Student: The target is a helix-turn-helix transcriptional regulator from Lactobacillales: MYKYLTEVNFEKNSLEYKNILVKLGKNIKHHRIEQDYSLTDVSVMTDISTSYLSKLENGKAPKPSVYTFLKICIAIKMEPRLLFNKVNLFLL

The starting antibody Fv, numbered sequentially along each chain, is: VH: QVQLVESGAEVKKPGSSVKVSCKASGGSIRTYEISWVRQAPGQGPEWMGGIVAISGTTKYAPKFQGRVTITADDFAGTVYMELSSLRSEDTAMYYCAKVDSTDDNTFRFVWGKGTTVTVSS VL: QSVLTQPPSVSAAPGQKVTISCSGSSSNIGRGDVSWYQQLPGTAPKLLIYDNDYRPSGIPDRFSGSKSGTSATLGITGLQTGDEADYYCGTGDISLNEPGVFGGGTKLTVL

The predicted pose of the binder on its target:
């Protein structure tokens, strides 16, 4: 039996939301590293600061947007579906 | 994958200097931090210092401050470490390492092959 | 003296499981992510695990990592004679302002 996130107290700063951001960030980080891109390489390609990229990869970036994630995916040649790898909204 | 190769093994007398190079194959080190780490026989690794190859910004461990100089060539293709006033205690394997470490405490070292520096009279 | 503390040695028979501990402090393991390195005799250290539990491509899944508080653990299952090596943990340290502090190493013997 699954609990849906909409049935759990899901808020912007909740632990559940922060844990999802950590997973998304780690998926990006690990893909970037496997492609042998530095944070500086991605910063140049996306025009996003290395400080923000580092925070995003660790689930700590303020106000991450789909646009920001997609810019990064394009830069590191990552299919967007892989952003959500091992992210499961229905197992709490 | 980028591979790091240090210059060949060296035997030195006490009081002299050694300069070891580090080159990459299969990629570039220009946008990475490159660290120098040594490992004396039977001991764990010891960080000596590092350089951000493209900018030339350096940092040194206090133990080596004043004896170690880390540089990169103008094209950031080769990084050098020079250790002066050599002592027998400096006998060790010396590694360069590619570091993907920034503001977030993520620490991942990818090590070169290493080279031996032996200091004996 | 190493900033991070590891047992000097561990041993087990082929096919068995071992764990290797790494103890630190709030200024290193307590704040940052841990990496593990395998050093086979006569070779450079090789990255096994980073981000506490992530295996880079090419590392068998019988190697695993975990972190709790100021301690980290490397697990190795299905031991093979080729696993005989020295194993090092590493992380950064904010109080020392160093990107790489390491354990003294653990020698694994497969008997």
């Amino acid at each position: 039996m699954y609990k849906y996130l909409t049935e759990v107290n899901f808020e912007k700063n909740s632990l559940e939301y922060k844990n999802i951001l950590v997973k998304l960030g780690k998926n990006i980080k690990h893909h970037r590293i496997e492609q042998d891109y530095s944070l500086t390489d991605v910063s140049v390609m996306t025009d996003i600061s290395t400080s923000y990229l580092s925070k995003l990869e660790n689930g700590k970036a303020p106000k991450p947007s789909v646009y920001t994630f997609l810019k990064i995916c394009i830069a590191i040649k990552m299919e967007p579906r892989l952003l959500f790898n091992k992210v499961n909204l229905f197992l709490l | 994958q980028v591979q790091l190769v240090e210059s060949g093994a060296e035997v030195k007398k006490p009081g002299s200097s050694v300069k070891v190079s580090c080159k990459a194959s299969g990629g570039s080190i220009r946008t990475y931090e490159i660290s120098w780490v040594r490992q004396a026989p039977g001991q764990g690794p010891e960080w000596m210092g590092g350089i951000v190859a493209i900018s030339g910004t350096t940092k040194y461990a206090p133990k080596f401050q004043g004896r170690v100089t880390i540089t990169a060539d103008d094209f950031a293709g080769t990084v050098y470490m020079e250790l002066s006033s050599l002592r027998s205690e400096d006998t060790a394997m010396y590694y360069c390492a590619k570091v993907d470490s920034t503001d977030d405490n993520t620490f991942r070292f990818v090590w070169g092959k290493g080279t031996t520096v032996t200091v004996s009279s | 003296q190493s900033v991070l503390t590891q047992p000097p040695s561990v041993s087990a028979a082929p096919g068995q499981k071992v764990t290797i501990s790494c103890s630190g402090s709030s200024s290193n393991i307590g704040r940052g992510d841990v990496s593990w390195y395998q050093q086979l005799p006569g070779t450079a250290p090789k990255l096994l695990i980073y981000d506490n539990d992530y295996r880079p491509s090419g590392i068998p899944d019988r190697f695993s990592g975990s972190k709790s508080g100021t301690s980290a653990t490397l697990g190795i299952t299905g031991l093979q004679t080729g696993d005989e090596a020295d194993y090092y943990c590493g992380t950064g340290d904010i109080s020392l302002n160093e990107p790489g502090v390491f354990g003294g190493g653990t020698k694994l013997t497969v008997l």

Tutor: All structures and changes in binding here are computed predictions, not laboratory measurements.

Student: What happens with VH Y32F and T102P plus VL Y54L?

Tutor: The modelled interface deteriorates sharply, leaving no reliable pose. In CDR-H1, Tyr32 hydrogen-bonds to target Asp36 and Ser38, and Phe lacks its hydroxyl. That may matter, but Leu also replaces a ring resting on target His30, and Pro constrains CDR-H3.

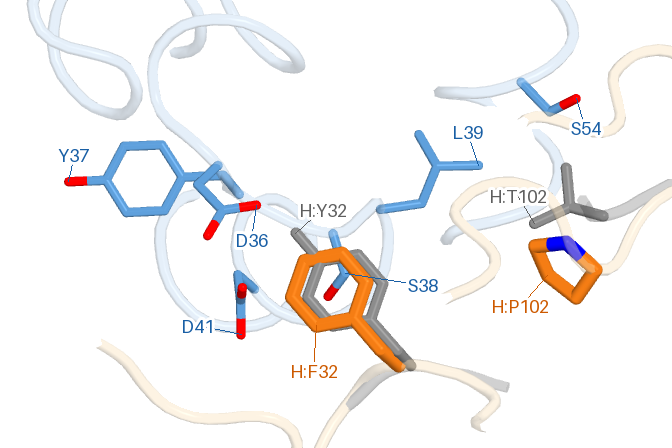
VH Y32F and T102P near target Asp36, Ser38 and Ser54, with old side chains gray, new ones orange and target residues blue. Throughout, dashed lines are the polar contacts of just the one model drawn; only those that persist from model to model count as bonds in the text.

Student: And VH T31D and D104W with VL Y50A?

Tutor: They are predicted to be strongly deleterious, with no dependable placement. VH Thr31 hydrogen-bonds to target Ser38 and Asp41, so Asp there could repel Asp41. Ala also removes framework Tyr50's packing against target His30 and Ile33.

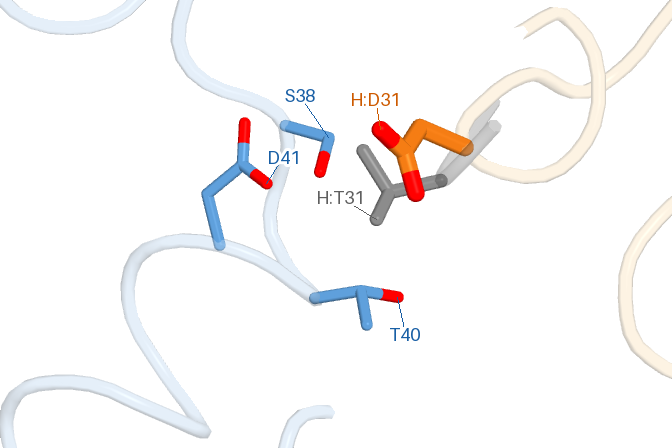
VH T31D with target Ser38, Thr40 and Asp41.

Student: What about VH Y32T with VL Y50D, D51E and S57T?

Tutor: The interface deteriorates severely, and the pose is uncertain. Both tyrosine rings go, and Glu lengthens CDR-L2's Asp51, which forms salt bridges with target Lys26 and Lys29. Their effects cannot be separated.

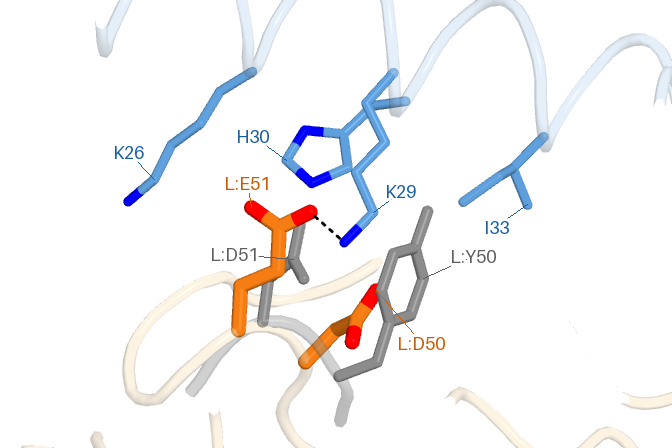
VL D51E and Y50D with target Lys26, Lys29, His30 and Ile33.

Student: VH T102S with VL E98L?

Tutor: The pair is predicted to be neutral, so the starting design remains our template. Like Thr, Ser102 only grazes target Leu39 and Ser54, while VL position 98 makes no lasting contact.

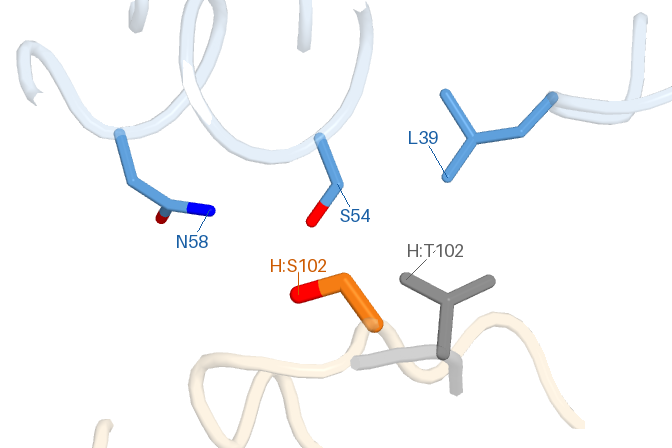
VH T102S with target Leu39, Ser54 and Asn58.

Student: Suppose VH T102S comes with D103G and N105R.

Tutor: The modelled interface improves, and this becomes the template. Ser102 now hydrogen-bonds to target Ser54, perhaps because Gly103 lets CDR-H3 settle differently. Yet Arg105 approaches the like-charged target Lys60, and salt bridges to target Arg32 and Lys26 disappear, so contacts explain the gain poorly.

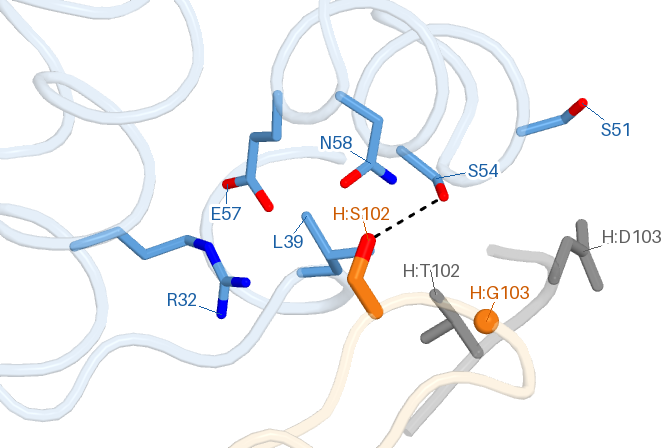
VH T102S and D103G with target Leu39, Ser51, Ser54 and Asn58.

Student: How about VH T31S, Y32S and R105Q with VL Y54H?

Tutor: That combination is predicted to be highly deleterious. Ser31 still bonds to target Asp41, and His54 adds a hydrogen bond to target His30. The likeliest cost is Ser32, which seems too short to reach the target's Asp36–Ser38 loop.

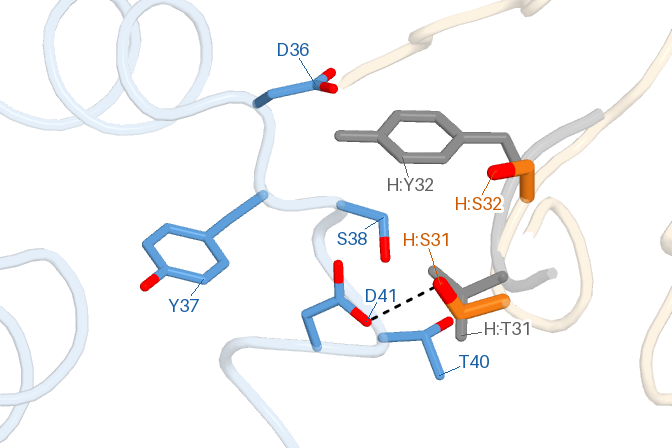
VH T31S and Y32S with target Asp36, Ser38 and Asp41.

Student: And the bulkier VH T31L, Y32W and D100F?

Tutor: The interface deteriorates greatly, and no trustworthy pose emerges. Leu lacks Thr31's hydroxyl, Trp reshapes a hydrogen-bonding position, and Phe could crowd target Ile33, against which Asp100 rests. Any of these might contribute.

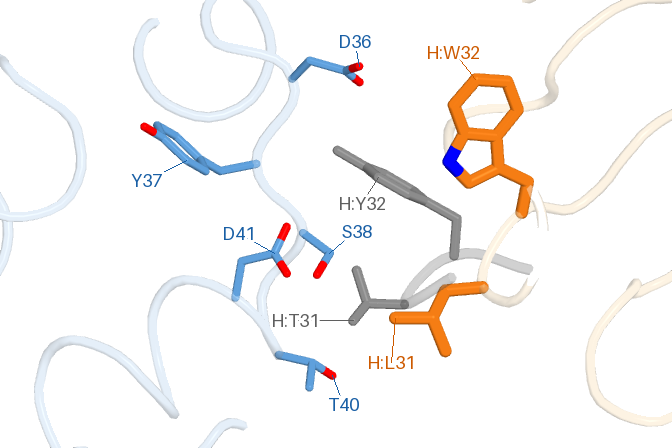
VH Y32W and T31L with target Asp36, Tyr37, Ser38 and Asp41.

Student: What do VH T31V and S102G do?

Tutor: They are predicted to be strongly deleterious. Val resembles Thr in shape but loses the hydrogen bonds to target Ser38 and Asp41, while Gly loses the bond to target Ser54. This suggests that one or both hydroxyls matter.

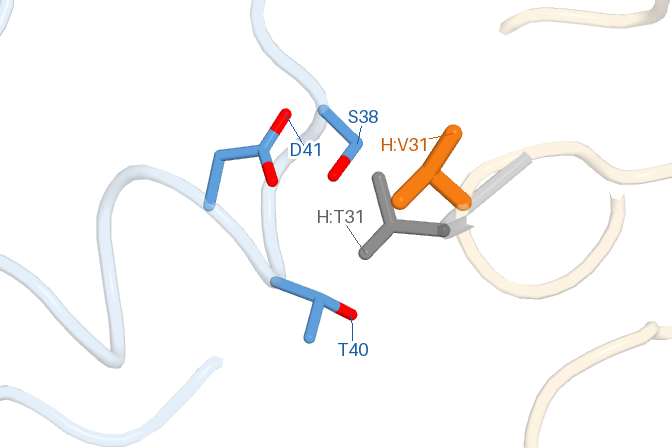
VH T31V with target Ser38, Thr40 and Asp41.

Student: VH F107V with VL Y50A and P56I?

Tutor: The modelled interface holds level, and the template stays. Val107 preserves Phe's packing against target Lys29 and Ile33. Ala50 loses contact, but new salt bridges from VH Asp100 to target Arg32 and VH Arg108 to target Asp36 may compensate.

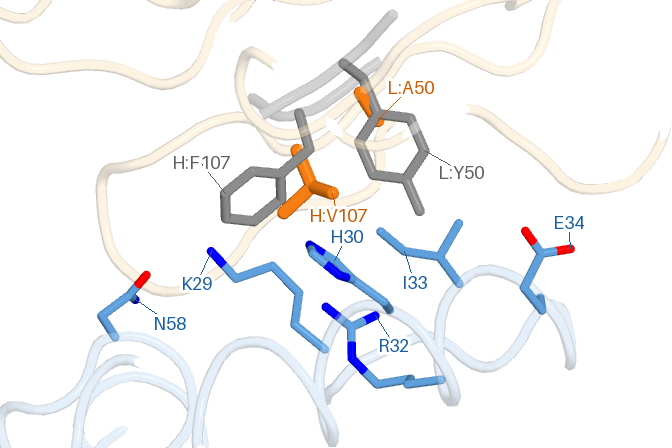
VH F107V and VL Y50A with target Lys29, His30, Ile33 and Glu34.

Student: What about VH S28I, V99G and R105D?

Tutor: The interface deteriorates, even though Asp105 turns the like-charge encounter with target Lys60 into a salt bridge. Positions 28 and 99 make no steady contact before or after. The contacts don't explain this loss, though Gly99 might loosen CDR-H3.

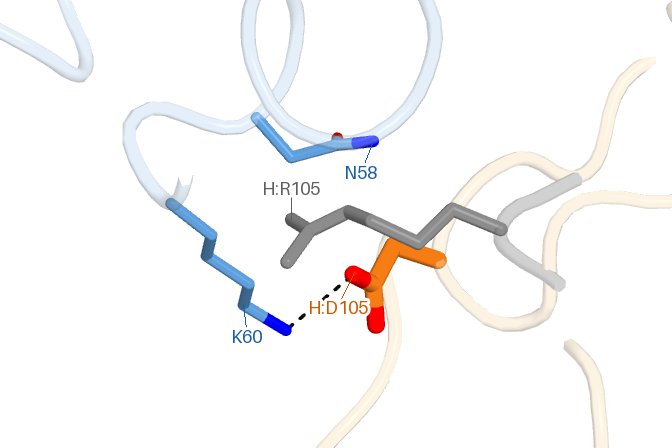
VH R105D with target Asn58 and Lys60, the old binder overlaid on the new pose.

Student: And VH Y32I with VL Y54M?

Tutor: A large deterioration is predicted. Met54 still lies against target His30, but Ile32 merely brushes target Ser38 and cannot replace Tyr's hydrogen bonds to the loop backbone. That makes Ile32 the likelier cause.

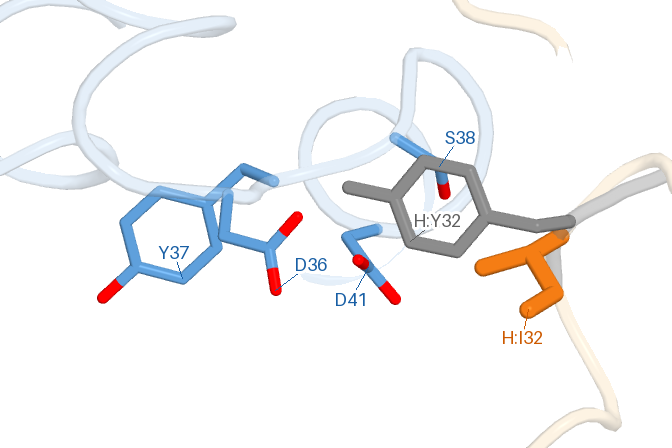
VH Y32I with target Asp36, Tyr37 and Ser38.

Student: How do VH Y32H, A53P, S55Y and F107V fare?

Tutor: Together they are predicted to be beneficial, giving a new template. His32, another polar ring, keeps the bond to target Asp36's backbone and the packing on Ser38. In CDR-H2, Tyr55 just reaches target Thr40 and Pro53 makes no contact, while Val107 stays against target Ile33. No single mutation can take the credit.

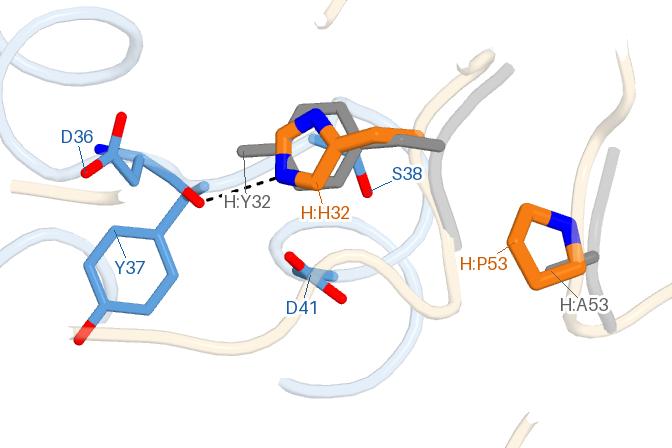
VH Y32H and A53P with target Asp36, Tyr37, Ser38 and Asp41.

Student: What about VH R108F with VL R31A?

Tutor: The modelled interface improves, and both mutations enter the template. Neither new residue contacts the target steadily, and Arg108's packing on target Ile33 is lost. The effect may be indirect, as VH His32 now packs against target Asp36 and VH Tyr55 against target Thr40.

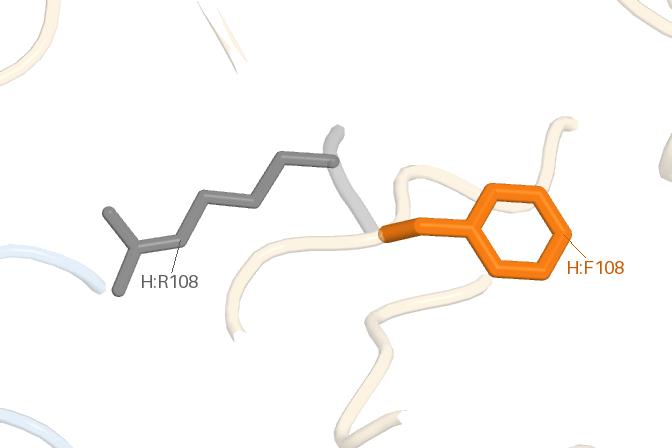
VH R108F, with the old binder overlaid on the new pose and no target residue close enough to draw.

Student: Next, VH Y55D and D100P with VL D33N and Y54H?

Tutor: These are predicted to be very deleterious. Pro100 and Asn33 give up salt bridges to target Arg32 and Lys26, and Asp55 loses touch with target Thr40. CDR-H3 also sheds hydrogen bonds to target Ser54, Glu57 and Asn58, perhaps because Pro distorts it.

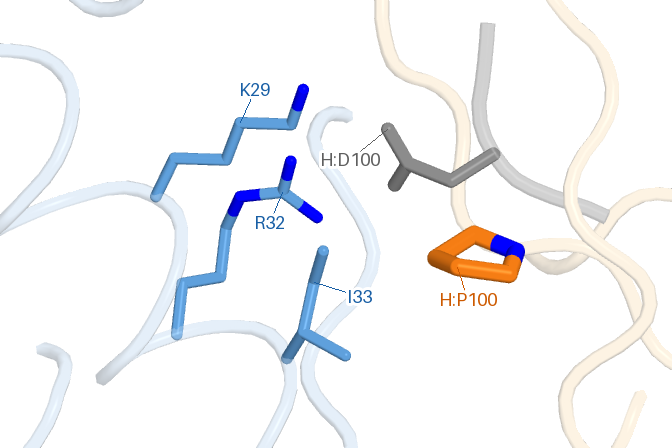
VH D100P with target Lys29, Arg32 and Ile33.

Student: And VL Y54F with S57P?

Tutor: The interface is essentially unchanged, as is the template. Phe54 still packs against target His30, so the hydroxyl appears dispensable. Pro57 trades a hydrogen bond to target Glu34 for packing.

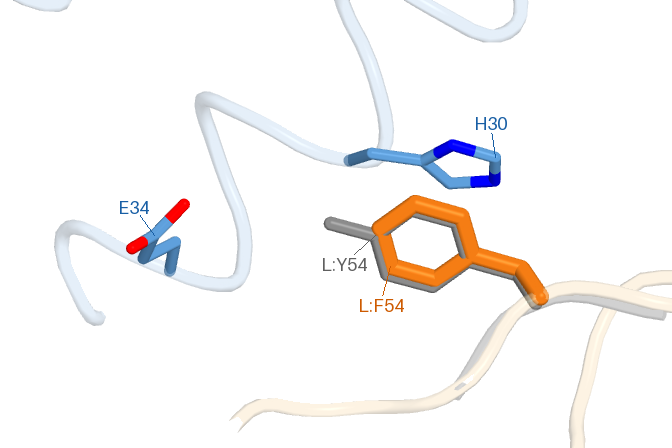
VL Y54F with target His30 and Glu34.

Student: VH G103Q with VL D51N and S57N?

Tutor: The modelled interface deteriorates badly. Uncharged Asn51 loses Asp's salt bridges to target Lys26 and Lys29 and its hydrogen bond to His30, plausibly a major cost. However, Gln103 also loses a backbone bond to target Ser54, and Asn57 scarcely reaches target Glu34.

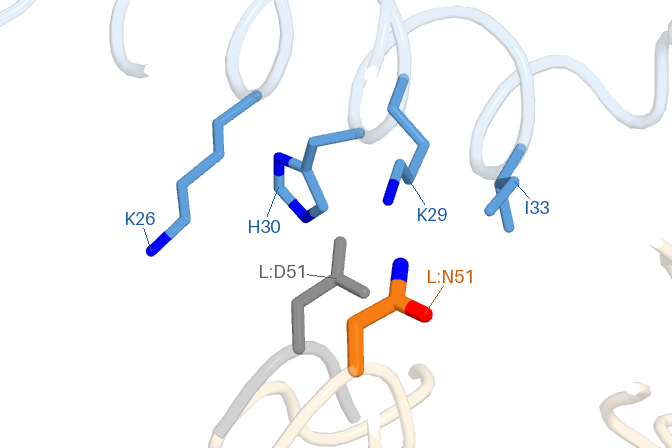
VL D51N with target Lys26, Lys29 and His30.

Student: What of VH H32Y and F109L with VL G92S and E98L?

Tutor: The set is predicted to be neutral and isn't adopted. Tyr32 restores the wider hydrogen bonding to the target's Asp36–Ser38 loop, while Leu109 largely withdraws from target Ile33. The VL positions make no steady contact. Apparently either Tyr or His can serve at VH 32.

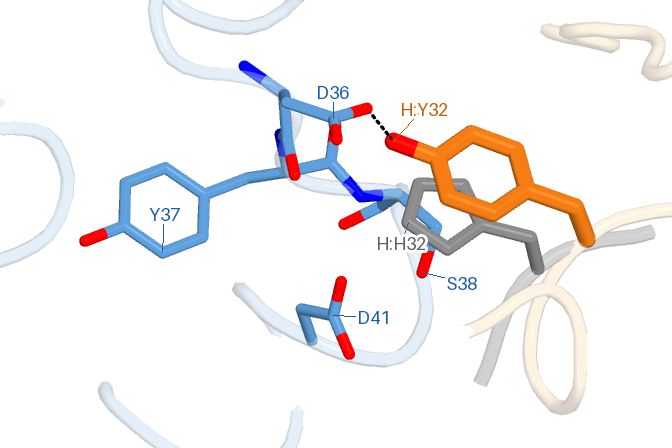
VH H32Y with target Asp36, Tyr37 and Ser38.

Student: And VH T31I and H32K with VL Y54E?

Tutor: The interface deteriorates. Lys32 keeps the bond to target Asp36's backbone and gains a salt bridge with Asp41, but loses His's packing. Ile31 cannot hydrogen-bond to target Asp41, and Glu54 meets target His30 without a ring. These losses presumably outweigh the new charge pair.

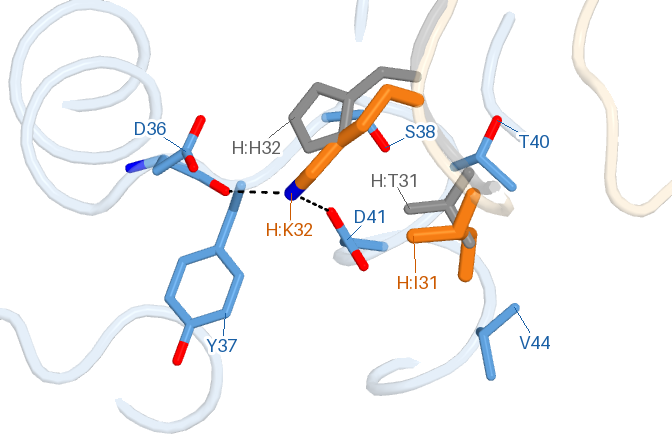
VH T31I and H32K with target Asp36, Ser38, Thr40 and Asp41.

Student: Which design is best overall?

Tutor: The template that gained VH R108F and VL R31A, which also carries VH Y32H, A53P, S55Y, T102S, D103G, N105R and F107V. Its modelled interface is confident and far better than the starting one: VH: QVQLVESGAEVKKPGSSVKVSCKASGGSIRTHEISWVRQAPGQGPEWMGGIVPIYGTTKYAPKFQGRVTITADDFAGTVYMELSSLRSEDTAMYYCAKVDSSGDRTVFFVWGKGTTVTVSS VL: QSVLTQPPSVSAAPGQKVTISCSGSSSNIGAGDVSWYQQLPGTAPKLLIYDNDYRPSGIPDRFSGSKSGTSATLGITGLQTGDEADYYCGTGDISLNEPGVFGGGTKLTVL

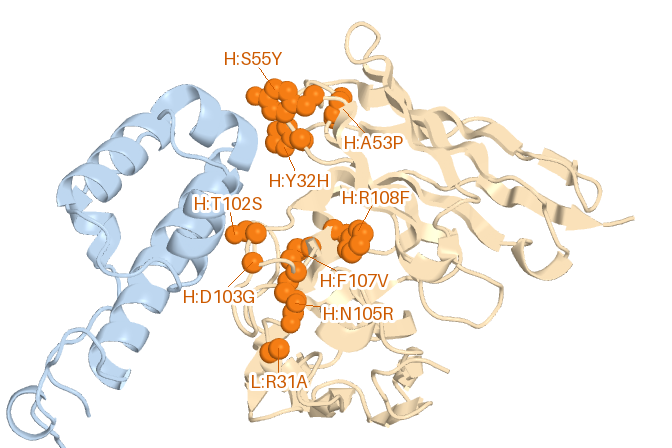
The final complex, with the target pale blue, the binder pale orange and side chains that differ from the start as orange spheres.

Student: So what does this target want from a binder?

Tutor: The predictions favor Thr at VH 31 and a polar ring, His or Tyr, at VH 32, facing the target's Asp36–Ser38 loop and Asp41. They favor acids at VL 51, VL 33 and VH 100 opposite target Lys26, Lys29 and Arg32, and small Ser102 and Gly103 in CDR-H3 beside target Ser54, Glu57 and Asn58. VH Lys98 pairs with target Asp36, while aromatics at VL 50, VL 54 and VH 109 cover target His30 and Ile33, with some room for substitution.

They argue against nonpolar residues at VH 31, small or nonpolar ones at VH 32, and neutralizing those acids. An added salt bridge alone guarantees nothing. Since the mutations come in groups, each of these preferences is an inference.